Interviewer: What chemical problem does this site on the Comamonas DUF3297 family protein pose?

Designer: It mixes exposed hydrophobic side chains and backbone groups with charges of both signs. A binder must cover the greasy parts without leaving buried polar groups unpaired.

Interviewer: The target is: MTQPTERPALPDHLSIDPRSPHFVAAVFEHDVGIRFNGQERQDVEEYCVSEGWVKVPAGKTLDRKGRPLLMKLKGTVEAYYR

The starting nanobody, numbered sequentially like the target, is: QVQLQESGGGLVQPGGSLRLSCAASGRTSSVIYSSWFRQAPGKEREFVATAYFAGGPTFYADSVQGRFTVSRDNAKNTVYLQMNSLKPEDTAVYYCAILVRRSSGHLKLYWGQGTQVTVSS

Modelled complex:
Amino acid sequence: MTQPTERPALPDHLSIDPRSPHFVAAVFEHDVGIRFNGQERQDVEEYCVSEGWVKVPAGKTLDRKGRPLLMKLKGTVEAYYR
Amino acid sequence: QVQLQESGGGLVQPGGSLRLSCAASGRTSSVIYSSWFRQAPGKEREFVATAYFAGGPTFYADSVQGRFTVSRDNAKNTVYLQMNSLKPEDTAVYYCAILVRRSSGHLKLYWGQGTQVTVSS
Repeated sequence: MTQPTERPALPDHLSIDPRSPHFVAAVFEHDVGIRFNGQERQDVEEYCVSEGWVKVPAGKTLDRKGRPLLMKLKGTVEAYYR
Repeated sequence: QVQLQESGGGLVQPGGSLRLSCAASGRTSSVIYSSWFRQAPGKEREFVATAYFAGGPTFYADSVQGRFTVSRDNAKNTVYLQMNSLKPEDTAVYYCAILVRRSSGHLKLYWGQGTQVTVSS
């Protein structure tokens, strides 16, 4: 990468997990915010706008592979660049 | 903000080892993970290894599993990539990345400048 990437359109489905097929490094070179049901959420780890959900940590519990347990919340999702 | 500086790259023969370091400076509270990526000429940047913060799990790309180890020294704000049994296909620019939740609530991925690793006879 020889210079800052132009801001790509925010994808319909995005994950912070670098192993996910929905991880997009170019998007995370910028400041990304998520609103769920019109309110800013700070804990969103994955979203899908068309399907209308976000995944957030379910407390501090980890799964068998040491990843945070996530719960899916259904609602209106808006992703934006700051 | 956060600035990342990689070091430890260089030229090494097949079968050799290198240890990469990524020193973070600035505000590093609320780090979610530290990760290594690499990019070979003419190829897309690809995931190599991730260490989740606070003793969380580590994950590796299949191509490096068993040969590379990611670790962290939280006191020094430094993440390491130990690369053993290096192969010519490991030749790439290696980038350190840190995903941070900022005080504003927004996620930001910070990237280092990259360090060249060349594995050649």

How do they meet?

Designer: The nanobody's CDR3 pairs with the backbone of target Phe28 and Val32, while CDR1, CDR2 and framework aromatics cover the target loop around Pro18. All structures and binding changes here are computed, not measured. Each round is compared with the template, the best design so far.

Interviewer: What does p.Arg102Lys do in CDR3?

Designer: The modelled interaction is essentially unchanged. Lysine keeps the salt bridge to target Asp31, though binder Lys108 loses its own. The template stays.

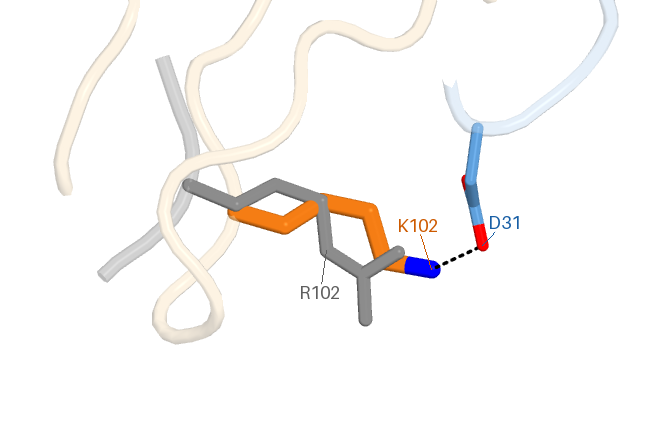
The p.Arg102Lys site beside target Asp31, with the old side chain gray, the new one orange and target residues blue. These views use one predicted model apiece and draw its polar contacts as dashes; the text counts only contacts that most of the models share.

Interviewer: And p.Phe59Trp/p.Arg101His/p.Lys108Ser?

Designer: That is expected to be a weaker binder and is dropped. The original residues reach target Arg19, Arg67, Gln42, Glu29 and Asp31, but the variant cannot be placed reliably, and no single mutation can be blamed.

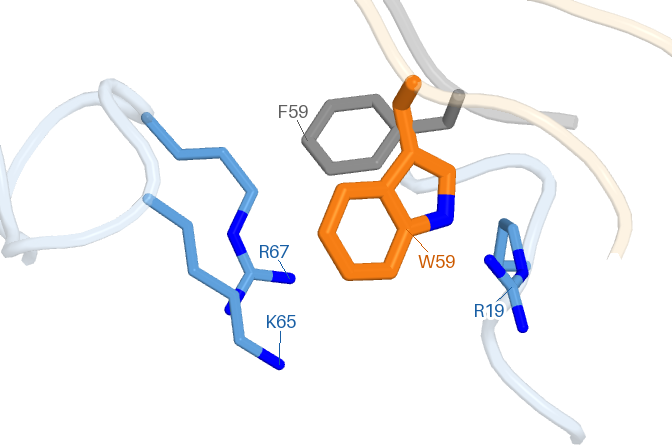
The p.Phe59Trp site with target Arg19, Lys65 and Arg67.

Interviewer: What about p.Ile32Val in CDR1?

Designer: Predicted binding holds level, so the template stands. Isoleucine only grazes target Ile16, and the shorter valine has no lasting contact, so there is probably little to lose.

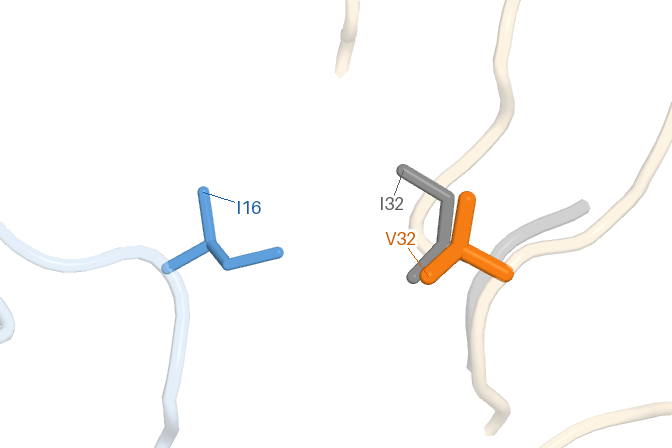
The p.Ile32Val site with target Ile16.

Interviewer: How does p.Gly105Pro fare in CDR3?

Designer: It makes no real difference to modelled binding and is left out. Glycine brushes target Arg41 and Gln42, proline brushes Gln42 and Arg82, and the loop seems to tolerate the stiffer residue.

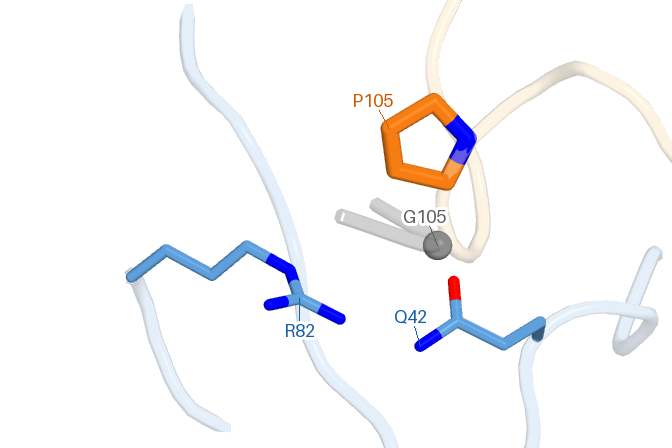
The p.Gly105Pro site with target Gln42 and Arg82.

Interviewer: And p.Arg101Gly, in the same loop?

Designer: Expected affinity is about the same, as the template remains too. Arginine's contact and backbone hydrogen bond with target Gln42 disappear, but binder Ser103 bonds to that residue instead, perhaps compensating.

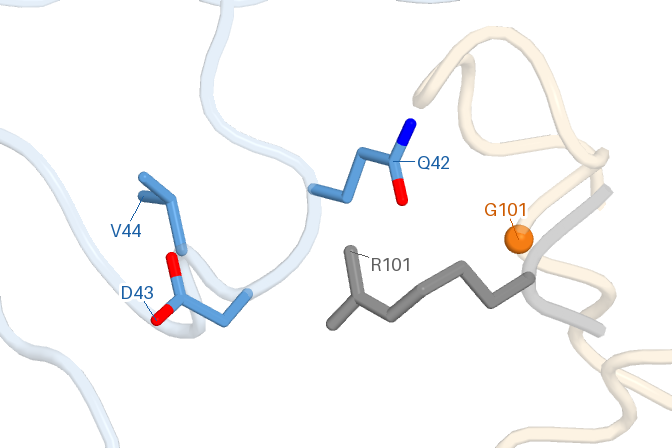
The p.Arg101Gly site with target Gln42, Asp43 and Val44.

Interviewer: What happens with p.Leu109Glu, late in CDR3?

Designer: The modelled interaction gets much weaker, and we keep leucine. It lies against target Phe28 and pairs with its backbone, whereas the glutamate variant has no dependable pose. Burying a charge beside that ring is probably costly.

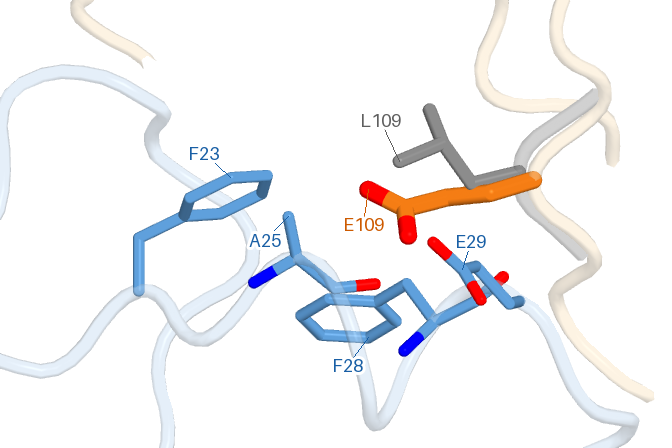
The p.Leu109Glu variant laid onto the earlier pose, with target Phe23, Ala25, Phe28 and Glu29.

Interviewer: What about p.Val100Ile in CDR3?

Designer: It is expected to be a stronger binder and becomes the template. Neither residue touches the target steadily, and binder His106 and Lys108 even lose polar bonds. The contacts don't explain the gain, though the extra bulk might support the loop.

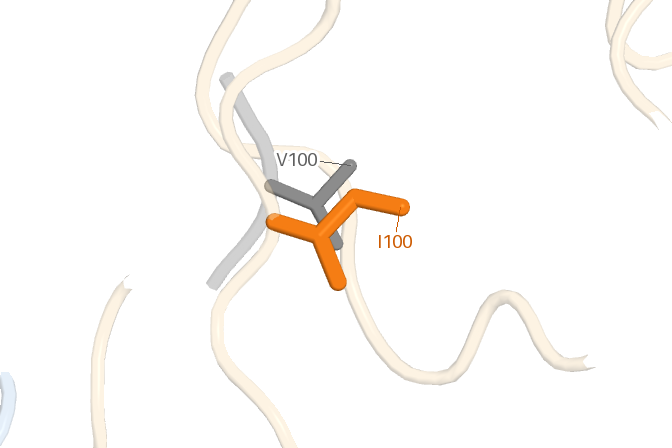
The p.Val100Ile site, with no target residue close enough to draw.

Interviewer: Then p.Tyr33Leu in CDR1?

Designer: Modelled binding hardly moves, so tyrosine stays. Leucine still covers target Ile16 and Pro18 but lacks the hydrogen bond to the Ile16 backbone, suggesting that this bond is dispensable.

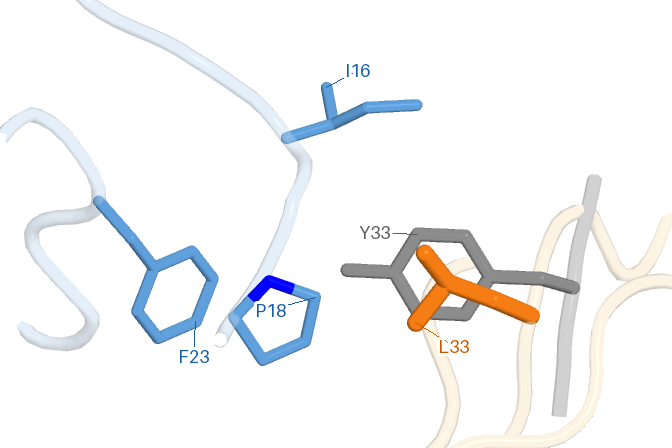
The p.Tyr33Leu site with target Ile16, Pro18 and Phe23.

Interviewer: And p.Thr50Tyr in CDR2?

Designer: The prediction is level, and threonine is retained. It only skims target Pro18, while tyrosine rests against Pro18 and Arg19 and hydrogen-bonds to Asp17. Added contacts need not bring a net gain.

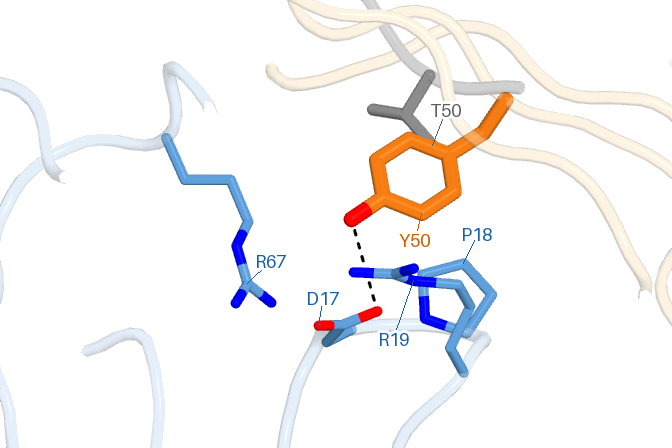
The p.Thr50Tyr site with target Asp17, Pro18, Arg19 and Arg67.

Interviewer: Back in CDR3, what does p.His106Thr do?

Designer: The modelled interaction gets stronger, and this is the new template. Threonine gives up histidine's hydrogen bond to target Tyr80 for one to Asp31, while still touching Val32, Gly33 and Arg82. A compact hydroxyl donor may suit that carboxylate better.

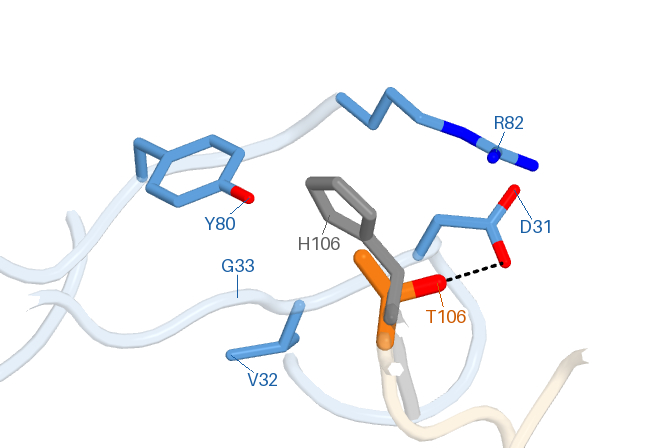
The p.His106Thr site with target Asp31, Val32, Gly33, Tyr80 and Arg82.

Interviewer: How about p.Phe59Tyr in CDR2?

Designer: We expect a stronger binder, so it carries forward. Phenylalanine touches target Arg19, whereas tyrosine also reaches Lys65 and Arg67, and binder Tyr52 and Pro57 gain contacts there. A ring with a polar tip plausibly suits these long, basic side chains.

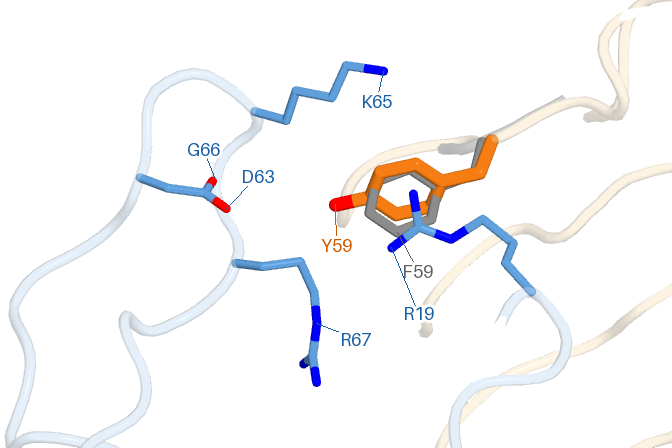
The p.Phe59Tyr site with target Arg19, Lys65 and Arg67.

Interviewer: And p.Tyr52Ser/p.Arg102Ser/p.Ser104Gly, across CDR2 and CDR3?

Designer: The modelled interaction gets weaker, leaving the template as it is. Binder position 52 loses target Arg67, position 102 loses its salt bridge to Asp31, and position 104 holds Arg82 only by a backbone hydrogen bond. Any of these could contribute.

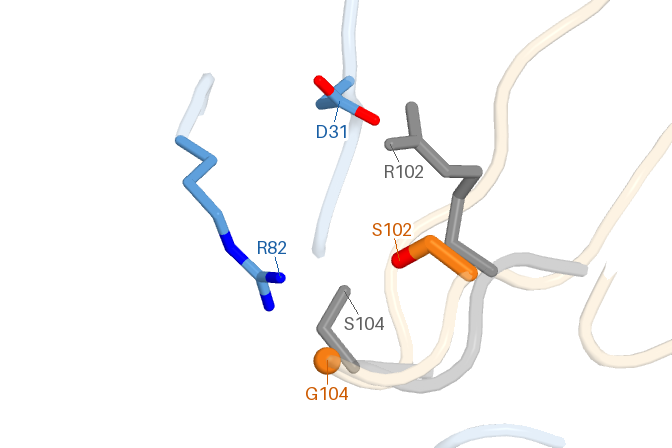
The p.Ser104Gly and p.Arg102Ser sites with target Asp31 and Arg82.

Interviewer: What about p.Lys108Arg in CDR3?

Designer: Expected binding is unchanged, and lysine stays. Arginine keeps the hydrogen bond to the target Glu29 backbone, reaches His30 and forms a salt bridge with Asp31. Binder Thr106 loses its bond to Asp31, however, which may cancel the benefit.

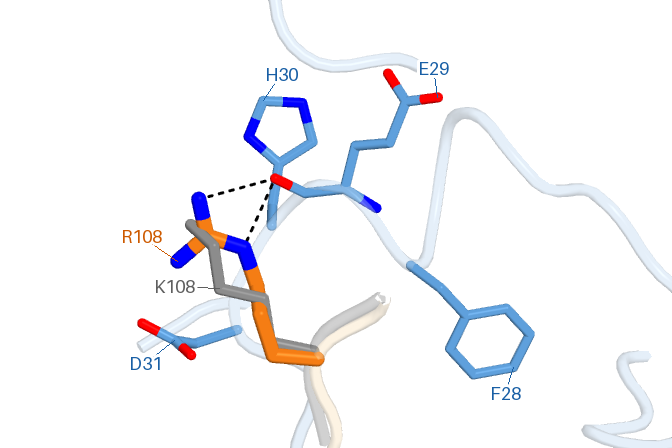
The p.Lys108Arg site with target Phe28, Glu29, His30 and Asp31.

Interviewer: And p.Ser104Asp?

Designer: This is expected to be a far weaker binder and is set aside. Serine's hydrogen bond to target Arg82 becomes a salt bridge, but binder Thr106 loses its bond to Asp31. Perhaps the new charge is poorly accommodated near that acidic residue in this template.

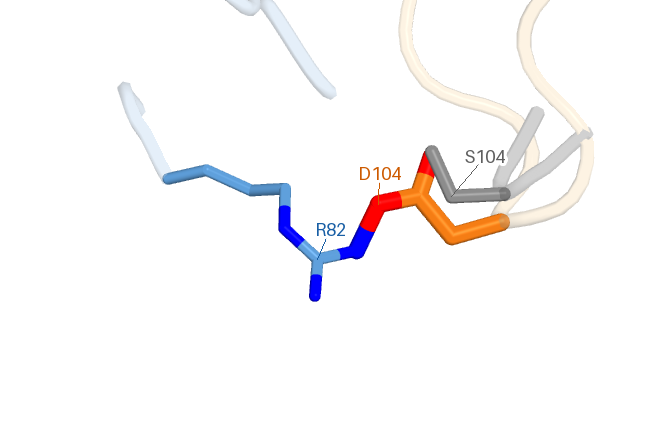
The p.Ser104Asp site with target Arg82.

Interviewer: What comes of p.Leu109Phe?

Designer: The modelled interaction gets far weaker, so leucine remains. Phenylalanine touches target Phe23 and Phe28, but the Ala25 contact and backbone pairing with Phe28 vanish, and the pose shifts. Together with the glutamate result, this suggests that shape matters as well as hydrophobicity.

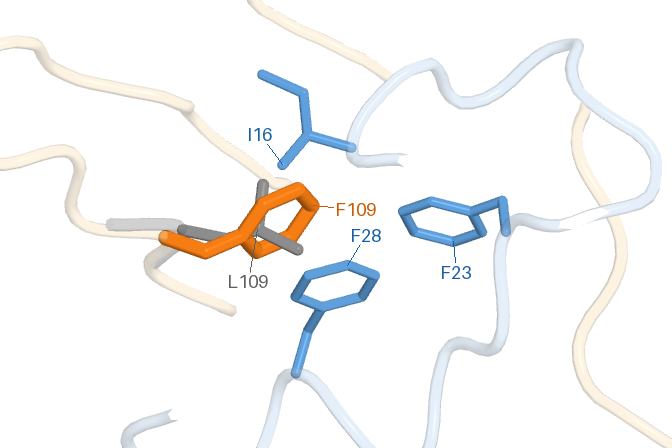
The p.Leu109Phe site, with the old binder laid onto the new pose, beside target Ile16, Phe23 and Phe28.

Interviewer: And p.Lys108Phe?

Designer: A much weaker binder is expected, and the template holds. The ring touches target Glu29 and His30 but cannot donate lysine's hydrogen bond to the Glu29 backbone, and binder Ser104 loses its bond to Arg82. This acidic patch seems to prefer a positive donor.

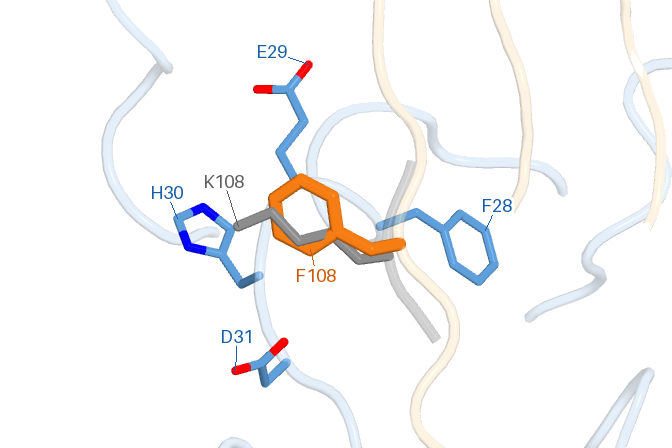
The p.Lys108Phe site with target Phe28, Glu29, His30 and Asp31.

Interviewer: What about p.Arg101Leu/p.Ser104Asp/p.Lys108Arg?

Designer: The modelled interaction gets stronger, and all three are adopted. Binder Leu101 touches target Gln42 without arginine's hydrogen bond. Binder Asp104 forms a salt bridge with target Arg82 but sits near Asp31, which binder Arg108 now pairs with in place of Thr106. Arg108 may offset the repulsion, which could explain why aspartate fares so differently here. Leu101 is never tried alone, so the credit belongs to the combination.

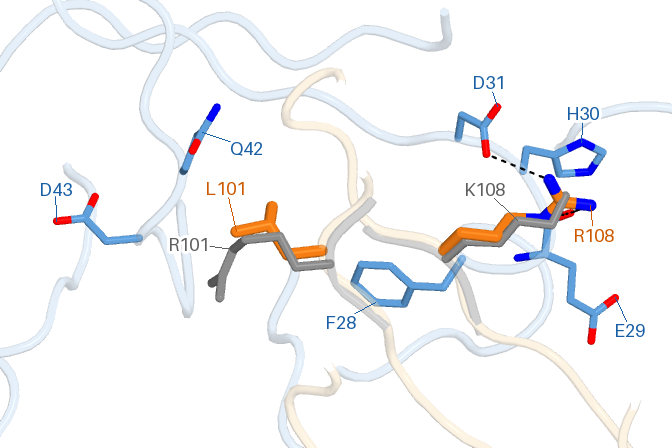
The p.Lys108Arg and p.Arg101Leu sites with target Glu29, His30, Asp31 and Gln42.

Interviewer: Which design is best overall?

Designer: That one, carrying p.Phe59Tyr/p.Val100Ile/p.Arg101Leu/p.Ser104Asp/p.His106Thr/p.Lys108Arg. It has a confidently modelled interface and is expected to be a far stronger binder than the start.

Its sequence is: QVQLQESGGGLVQPGGSLRLSCAASGRTSSVIYSSWFRQAPGKEREFVATAYFAGGPTYYADSVQGRFTVSRDNAKNTVYLQMNSLKPEDTAVYYCAILILRSDGTLRLYWGQGTQVTVSS

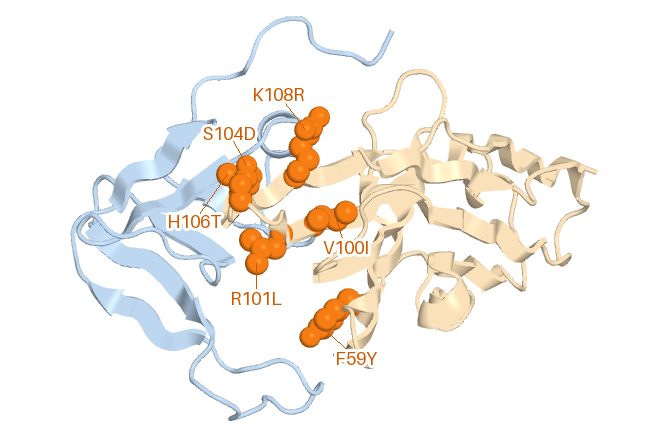
The final complex, with the target pale blue, the binder pale orange and side chains that differ from the start as orange spheres.

Interviewer: So what does this target want from a binder?

Designer: The predictions favor backbone pairing from binder Leu107 and Leu109 to target Val32 and Phe28, with leucine itself at 109. They favor positive side chains at binder 102 and 108 facing target Asp31 and Glu29, a compact threonine at 106, and isoleucine at 100, away from direct contact. Binder Tyr59 suits the target's Arg19, Lys65 and Arg67, while binder Tyr33, Phe37 and Phe47 cover target Pro18 throughout the final interface.

They argue against glutamate or phenylalanine at binder 109, phenylalanine at 108, and trimming 52, 102 and 104 together. Aspartate at 104 is favored only alongside Leu101 and Arg108, so judge a new salt bridge together with the charges around it.